# Editing a minibinder against a bacterial DUF2283 domain-containing protein

Target, a bacterial DUF2283 domain-containing protein: MKIKYDPEADVLILILRDVPPVDAVEEEGGVIISYGEDNKPVSVEFLNASSHNIIDNNELNITLQTSKTASLL

Starting design, a 77-residue minibinder: QKKYRISTEALEEILEYLEEFEEEVEEMMEEAMEALAAAGGGDPELIARIRFYYETLLLLRRIKKFIINILEKRRQQ

Here is the predicted structure of the unmutated complex.
């Protein structure tokens, strides 16, 4: 999983899987989910992340990769 | 009739990814704390790594709380 924050857009991005998205759906309240061909989430975007108390405006981009792979079951 | 464009199942799957990642970060932080103790407590690279893991855990918990709040609102409808 990778976590990124765009301070100009105030968008927090979770990249769950390293596969190309084929569709994206926006819900009211500022969440966008991108889906793969299997109809499962690939990434999540949180709009207005600082106003929702998700992110501090002073936080840097966080990129963290682990040896444990997220499973698609 | 429900009006949600994003499924409850998708939100729950995202929570599972976050919980698995949170567990991995907790394990990495515990290992770094043990290594710091073994090194006598003064290794600045290990101290910075532990701080980064802790801040990452706080961020993950805020993200989870935001998603859980969406799910709770749906249950009240």
């Amino acid at each position: 999983m990778k976590i990124k924050y765009d301070p100009e857009a105030d968008v927090l991005i979770l990249i769950l899987r390293d596969v190309p998205p084929v569709d994206a759906v926006e819900e009211e309240g500022g969440v966008i989910i991108s889906y793969g061909e299997d109809n499962k989430p690939v990434s999540v975007e949180f709009l207005n992340a600082s106003s929702h108390n998700i992110i501090d405006n002073n936080e840097l981009n966080i990129t963290l990769q682990t040896s444990k792979t997220a499973s698609l079951l | 009739q429900k009006k949600y464009r994003i499924s409850t199942e998708a939100l729950e799957e995202i929570l599972e990814y976050l919980e698995e990642f949170e567990e991995e970060v907790e394990e990495m932080m515990e290992e770094a704390m043990e290594a710091l103790a073994a090194a006598g407590g003064g290794d600045p690279e290990l101290i910075a790594r532990i701080r980064f893991y802790y801040e990452t855990l706080l961020l993950l918990r805020r993200i989870k709380k935001f998603i859980i709040n969406i799910l709770e609102k749906r249950r009240q409808q």

All structures and binding outcomes here are predictions from modelled complexes, not measurements.

## Round 1: I67→F

I67→F was predicted to leave binding about the same, so the starting design remained the baseline. On the binder's second helix, isoleucine had packed against target F46, and phenylalanine also reached V44. Binder I6, however, lost target V25 and V31, perhaps offsetting the gain.

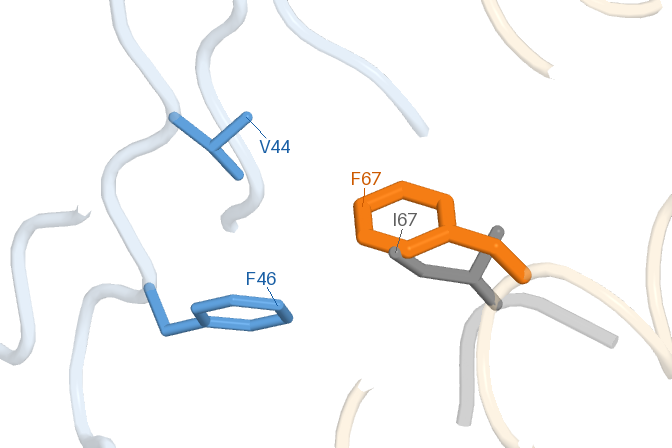
I67→F beside target V44 and F46, with the old side chain gray, the new one orange and target residues blue. Only one of the repeated predictions is pictured each time, with dashes for its possible hydrogen bonds; the text follows the consensus of the predictions, so the two can differ.

## Round 2: E24→H + F66→W

Compared with the baseline, the binder carrying E24→H + F66→W lost predicted affinity and was dropped. E24, on the first helix, had only grazed target T66 and K68, whereas F66 had nestled among target V31, F46, H52 and I54. Tryptophan may have been too bulky there, but the variant had no reliable pose and neither edit was isolated.

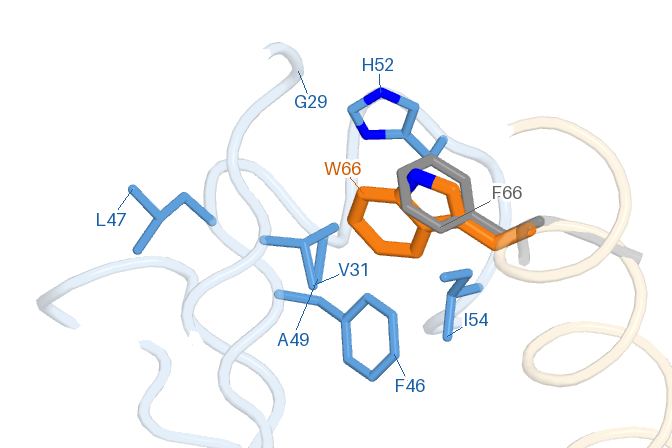
F66→W near target V31, F46, H52 and I54.

## Round 3: E24→D

With E24→D, the binder was expected to bind much as before, and the baseline stood. The shorter acid still brushed target K68 but no longer reached T66, a contact that had been faint anyway.

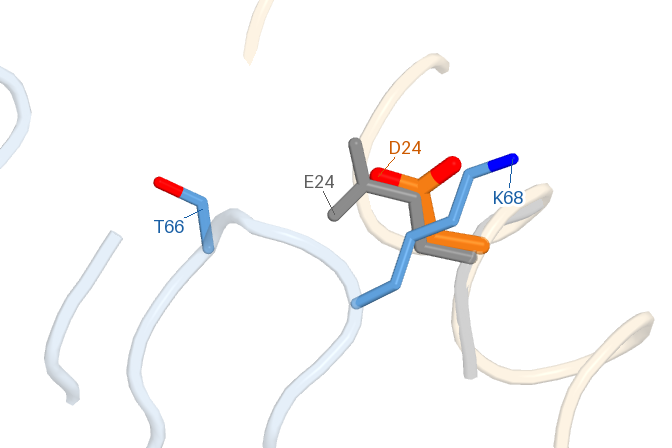
E24→D near target T66 and K68.

## Round 4: A10→L + L59→F

For predicted binding, A10→L + L59→F was detrimental, and the pair was discarded. Binder A10 had rested against target Y35, and binder L59 against target I54. Either larger side chain could have crowded the interface, but no dependable pose emerged to show how.

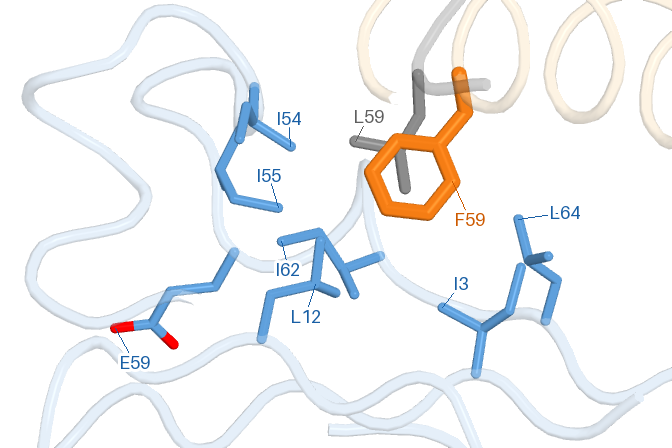
L59→F near target I3, L12, I54 and I55.

## Round 5: L11→Y

In the modelled complex, L11→Y bound more favorably and became the baseline. Leucine, on the first helix, had hardly met target I33. Tyrosine packed against target E27 and hydrogen-bonded to it, although binder R5 lost its hydrogen bonds with E26 and E27. A large ring with a polar tip apparently suited this patch of mixed acidic and nonpolar residues.

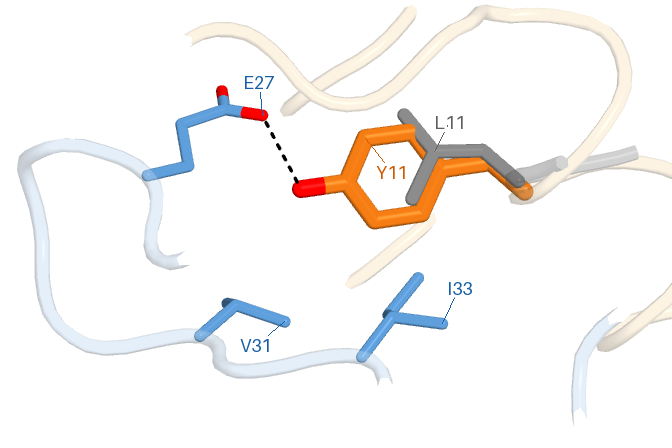
L11→Y beside target E27, V31 and I33.

## Round 6: I6→R

I6→R was predicted to enhance binding and was carried forward. Isoleucine had packed against target V25, E27, V31 and I33, with a backbone hydrogen bond to E27. Arginine instead formed a salt bridge with D23, lay against Y35 and N39, and hydrogen-bonded to N39.

Its neighbors adjusted too. Binder S7 took over from Y11 as a hydrogen-bond partner of target E27, A10 gained target I33 and P41, and E13 left target K40. The benefit probably came from both the new charge pair and this reseating of the first helix.

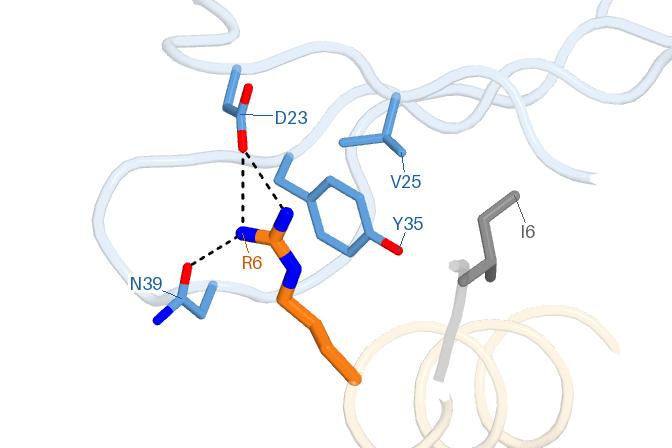
I6→R near target D23, Y35 and N39, with the old binder laid onto the new pose.

## Round 7: R6→I + L18→I

Relative to the baseline, R6→I + L18→I showed lower computed affinity and was rejected. Position 6 returned to target V25, E27, V31 and I33, giving up the D23 salt bridge, and the new contacts of binder S7 and A10 disappeared. Position 18 moved from target M1 to L14. Given round 6, losing arginine was the likelier cause.

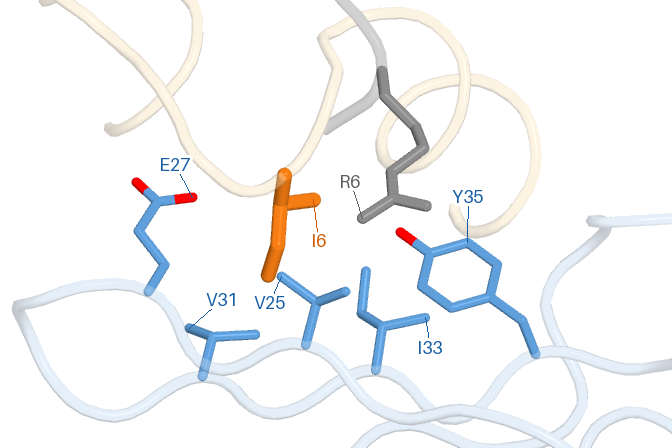
R6→I near target V25, E27, V31 and I33, with the old binder laid onto the new pose.

## Round 8: R62→N

After R62→N, modelled binding was essentially unchanged, so arginine stayed. On the second helix, it had packed against target I54 and formed a salt bridge with target E59. Asparagine kept the packing and replaced the bridge with a hydrogen bond to the I54 backbone.

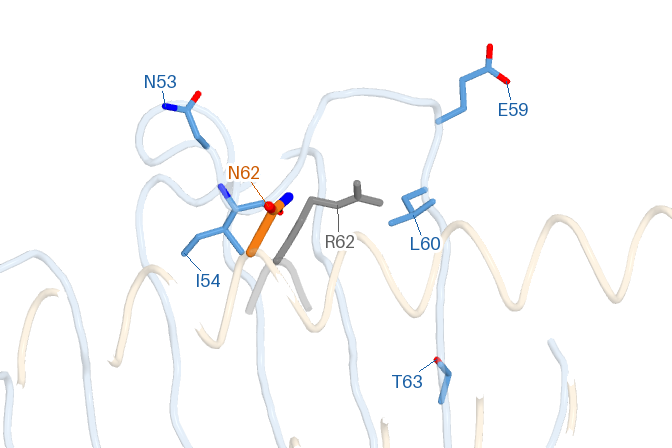
R62→N beside target I54 and E59.

## Round 9: R62→I

R62→I was neutral for predicted binding and was not adopted. Isoleucine retained only the packing against target I54. Together with round 8, this suggested that the salt bridge contributed little.

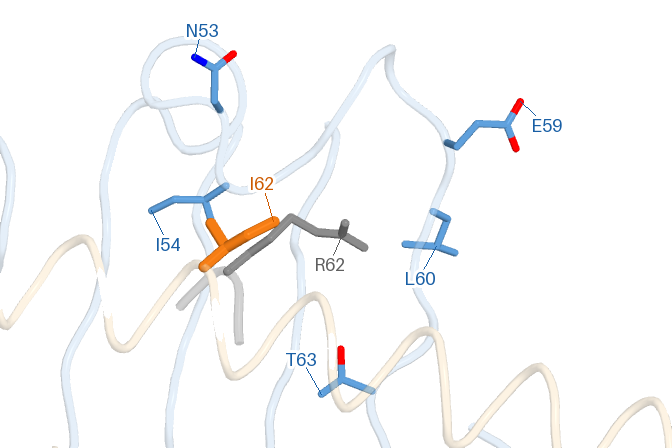
R62→I beside target I54 and E59.

## Round 10: E55→D

In the model, E55→D bound about as favorably as the baseline, which was retained. Glutamate, on the second helix, had made no lasting contact with the target. Aspartate touched target I62, but an acid probably gains little from a hydrocarbon side chain.

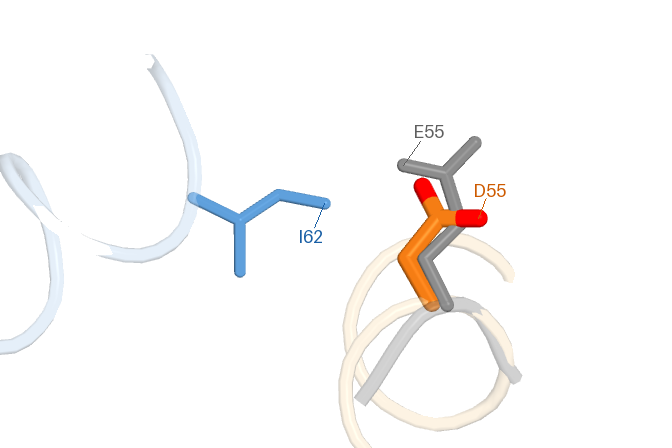
E55→D near target I62, with the old binder laid onto the new pose.

## Round 11: R62→F + I67→W

R62→F + I67→W was predicted to reduce binding sharply and was discarded. Binder F62 lost target I54 and E59 and merely grazed N53. W67 spread beyond target F46 to V31 and V44, while binder S7, A10 and Y11 lost their respective contacts with E27, I33 and V31. Tryptophan may have displaced the first helix, but the loss of I54 packing could also have mattered.

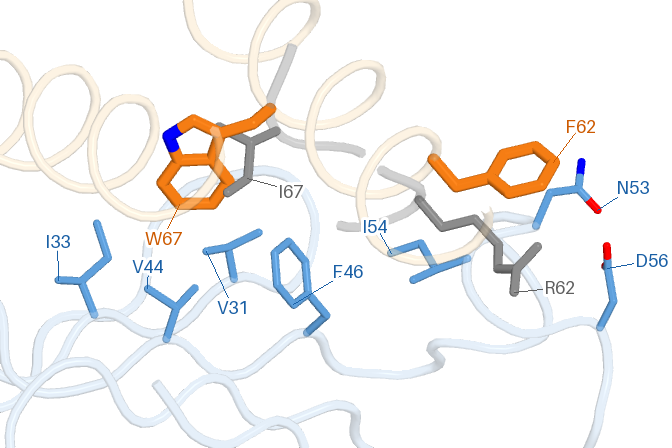
R62→F + I67→W near target V31, V44, F46, N53 and I54.

## Round 12: E13→T

The binder carrying E13→T showed about the same computed affinity, leaving the baseline in place. Both side chains packed against target P41, so this first-helix contact did not seem to need a charge.

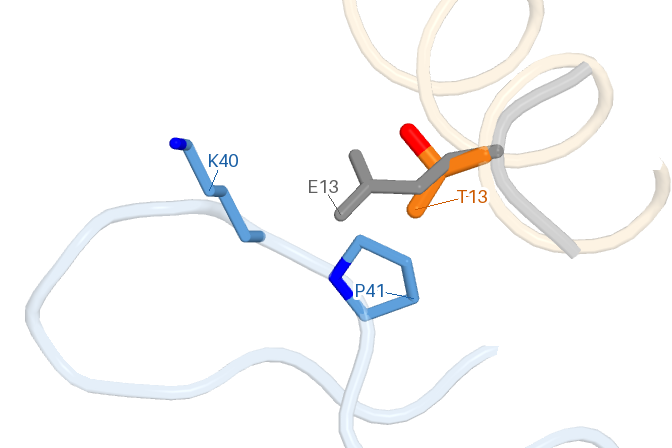
E13→T beside target K40 and P41.

## Round 13: R6→I + L60→K

With R6→I + L60→K, the binder was expected to bind far less readily, and both edits were dropped. Position 6 again traded target D23, Y35 and N39 for the patch around E27, V31 and I33, and binder S7 and A10 lost contacts. L60 had lightly touched target I3, whereas lysine found no stable partner. A charge near that nonpolar surface may have compounded the loss of arginine.

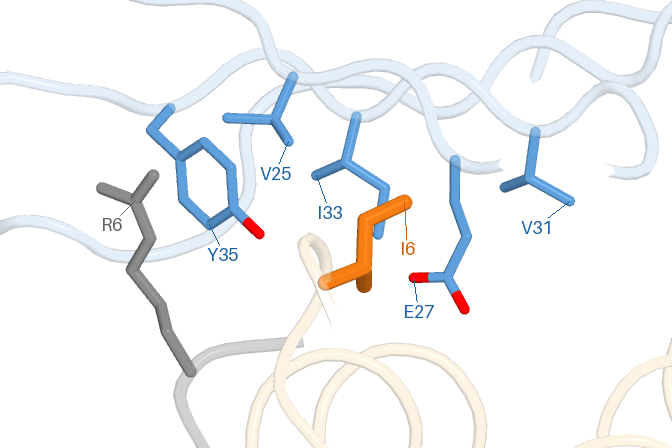
R6→I near target E27, V31 and I33, with the old binder laid onto the new pose.

## Round 14: I67→F

On this baseline, I67→F was detrimental to predicted binding and was rejected. Phenylalanine contacted only target F46, as isoleucine had. Meanwhile, binder R6 lost its packing on target N39, S7 its hydrogen bond to E27, and Y11 its contact with V31. The ring tolerated in round 1 apparently fitted less well beside the edited first helix.

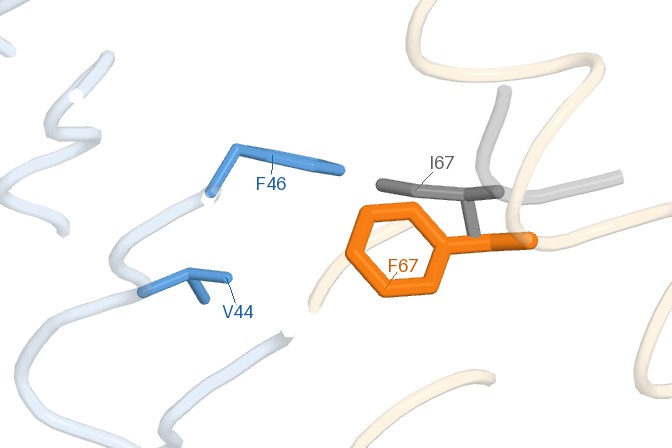
I67→F beside target V44 and F46.

## Round 15: Y11→K

In the modelled complex, Y11→K bound less favorably than the baseline, so tyrosine stayed. By now, tyrosine was packing against target V31 and I33. Lysine gave up both for a salt bridge with E27, suggesting that covering this nonpolar surface was worth more than pairing charges.

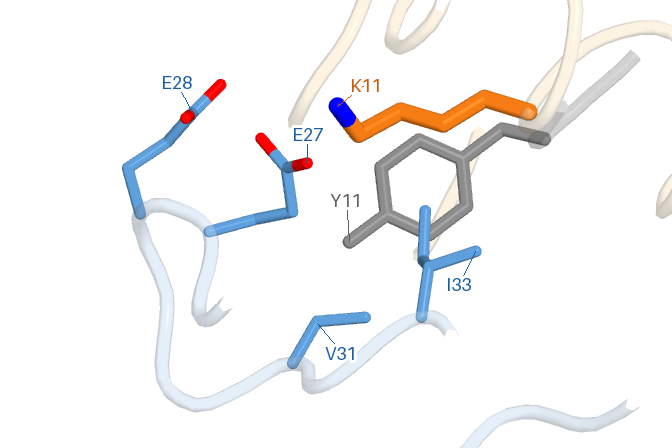
Y11→K near target E27, V31 and I33.

## Round 16: L18→I + F21→T

L18→I + F21→T was predicted to enhance binding and became the baseline. On the first helix, position 18 moved from target M1 to L14, and position 21 kept M1 but released I3. Binder E20 gained packing against target K68, E24 hydrogen-bonded to target T66, and R62 switched its salt bridge from target E59 to D56. Removing the bulky ring may have let the helix settle closer, though neither edit was tested alone.

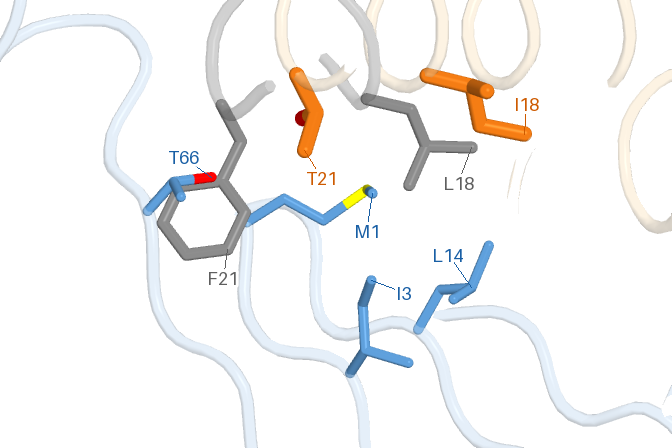
L18→I + F21→T near target M1, I3, L14 and T66.

## Round 17: V25→L

Compared with the baseline, V25→L showed little change in predicted affinity and was not kept. Leucine turned a glancing first-helix contact with target L64 into proper packing. The contacts did not explain why this brought no gain.

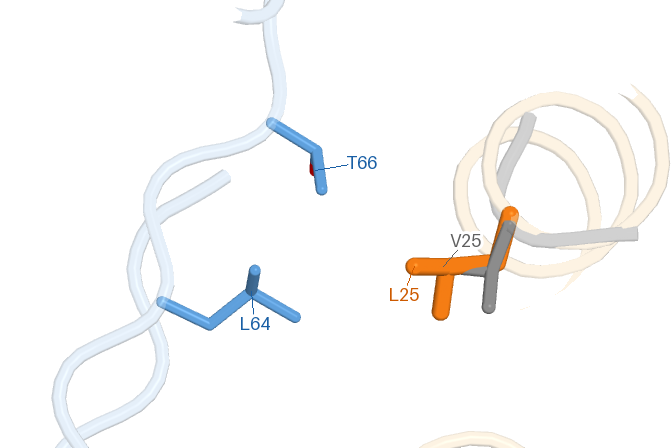
V25→L near target L64 and T66.

## The resulting design

The best design came from round 16 and carried I6→R + L11→Y + L18→I + F21→T. It had a confidently modelled interface and was predicted to bind far better than the start.

Final sequence: QKKYRRSTEAYEEILEYIEETEEEVEEMMEEAMEALAAAGGGDPELIARIRFYYETLLLLRRIKKFIINILEKRRQQ

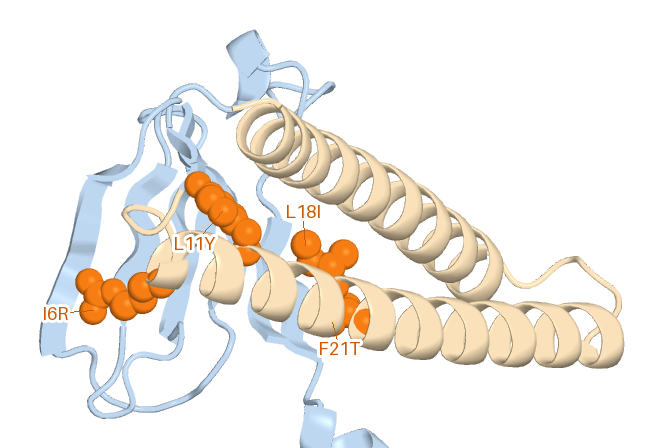
The final complex, with the target pale blue, the binder pale orange and the side chains that differ from the start as orange spheres.

## What this target wants

On the first helix, the predictions favored arginine at position 6, reaching target D23, Y35 and N39, and tyrosine at 11, covering V31 and I33. Alongside them, serine at 7 hydrogen-bonded to target E27, a small alanine at 10 fitted against I33, Y35 and P41, and I14 packed on P41 and V44. Further along, isoleucine at 18 and threonine at 21 were favored as a pair, with binder E20 and E24 making polar contacts to target K68, T66 and S71.

The second helix supplied mostly nonpolar packing. Binder F52, L59, L60, I63, F66 and I67 covered a surface including target I3, L12, L14, F46, I54, I62 and L64, while binder R74 formed a salt bridge with target E27. Position 62 accepted arginine, asparagine or isoleucine, all of which touched target I54. The single edits at 13, 24, 25 and 55 made little predicted difference.

The predictions argued against isoleucine at 6, lysine at 11 and, with the edited first helix, an aromatic ring at 67. Larger side chains at 10, 59 and 66, phenylalanine at 62 and lysine at 60 also warranted caution, although each was tried only alongside another edit.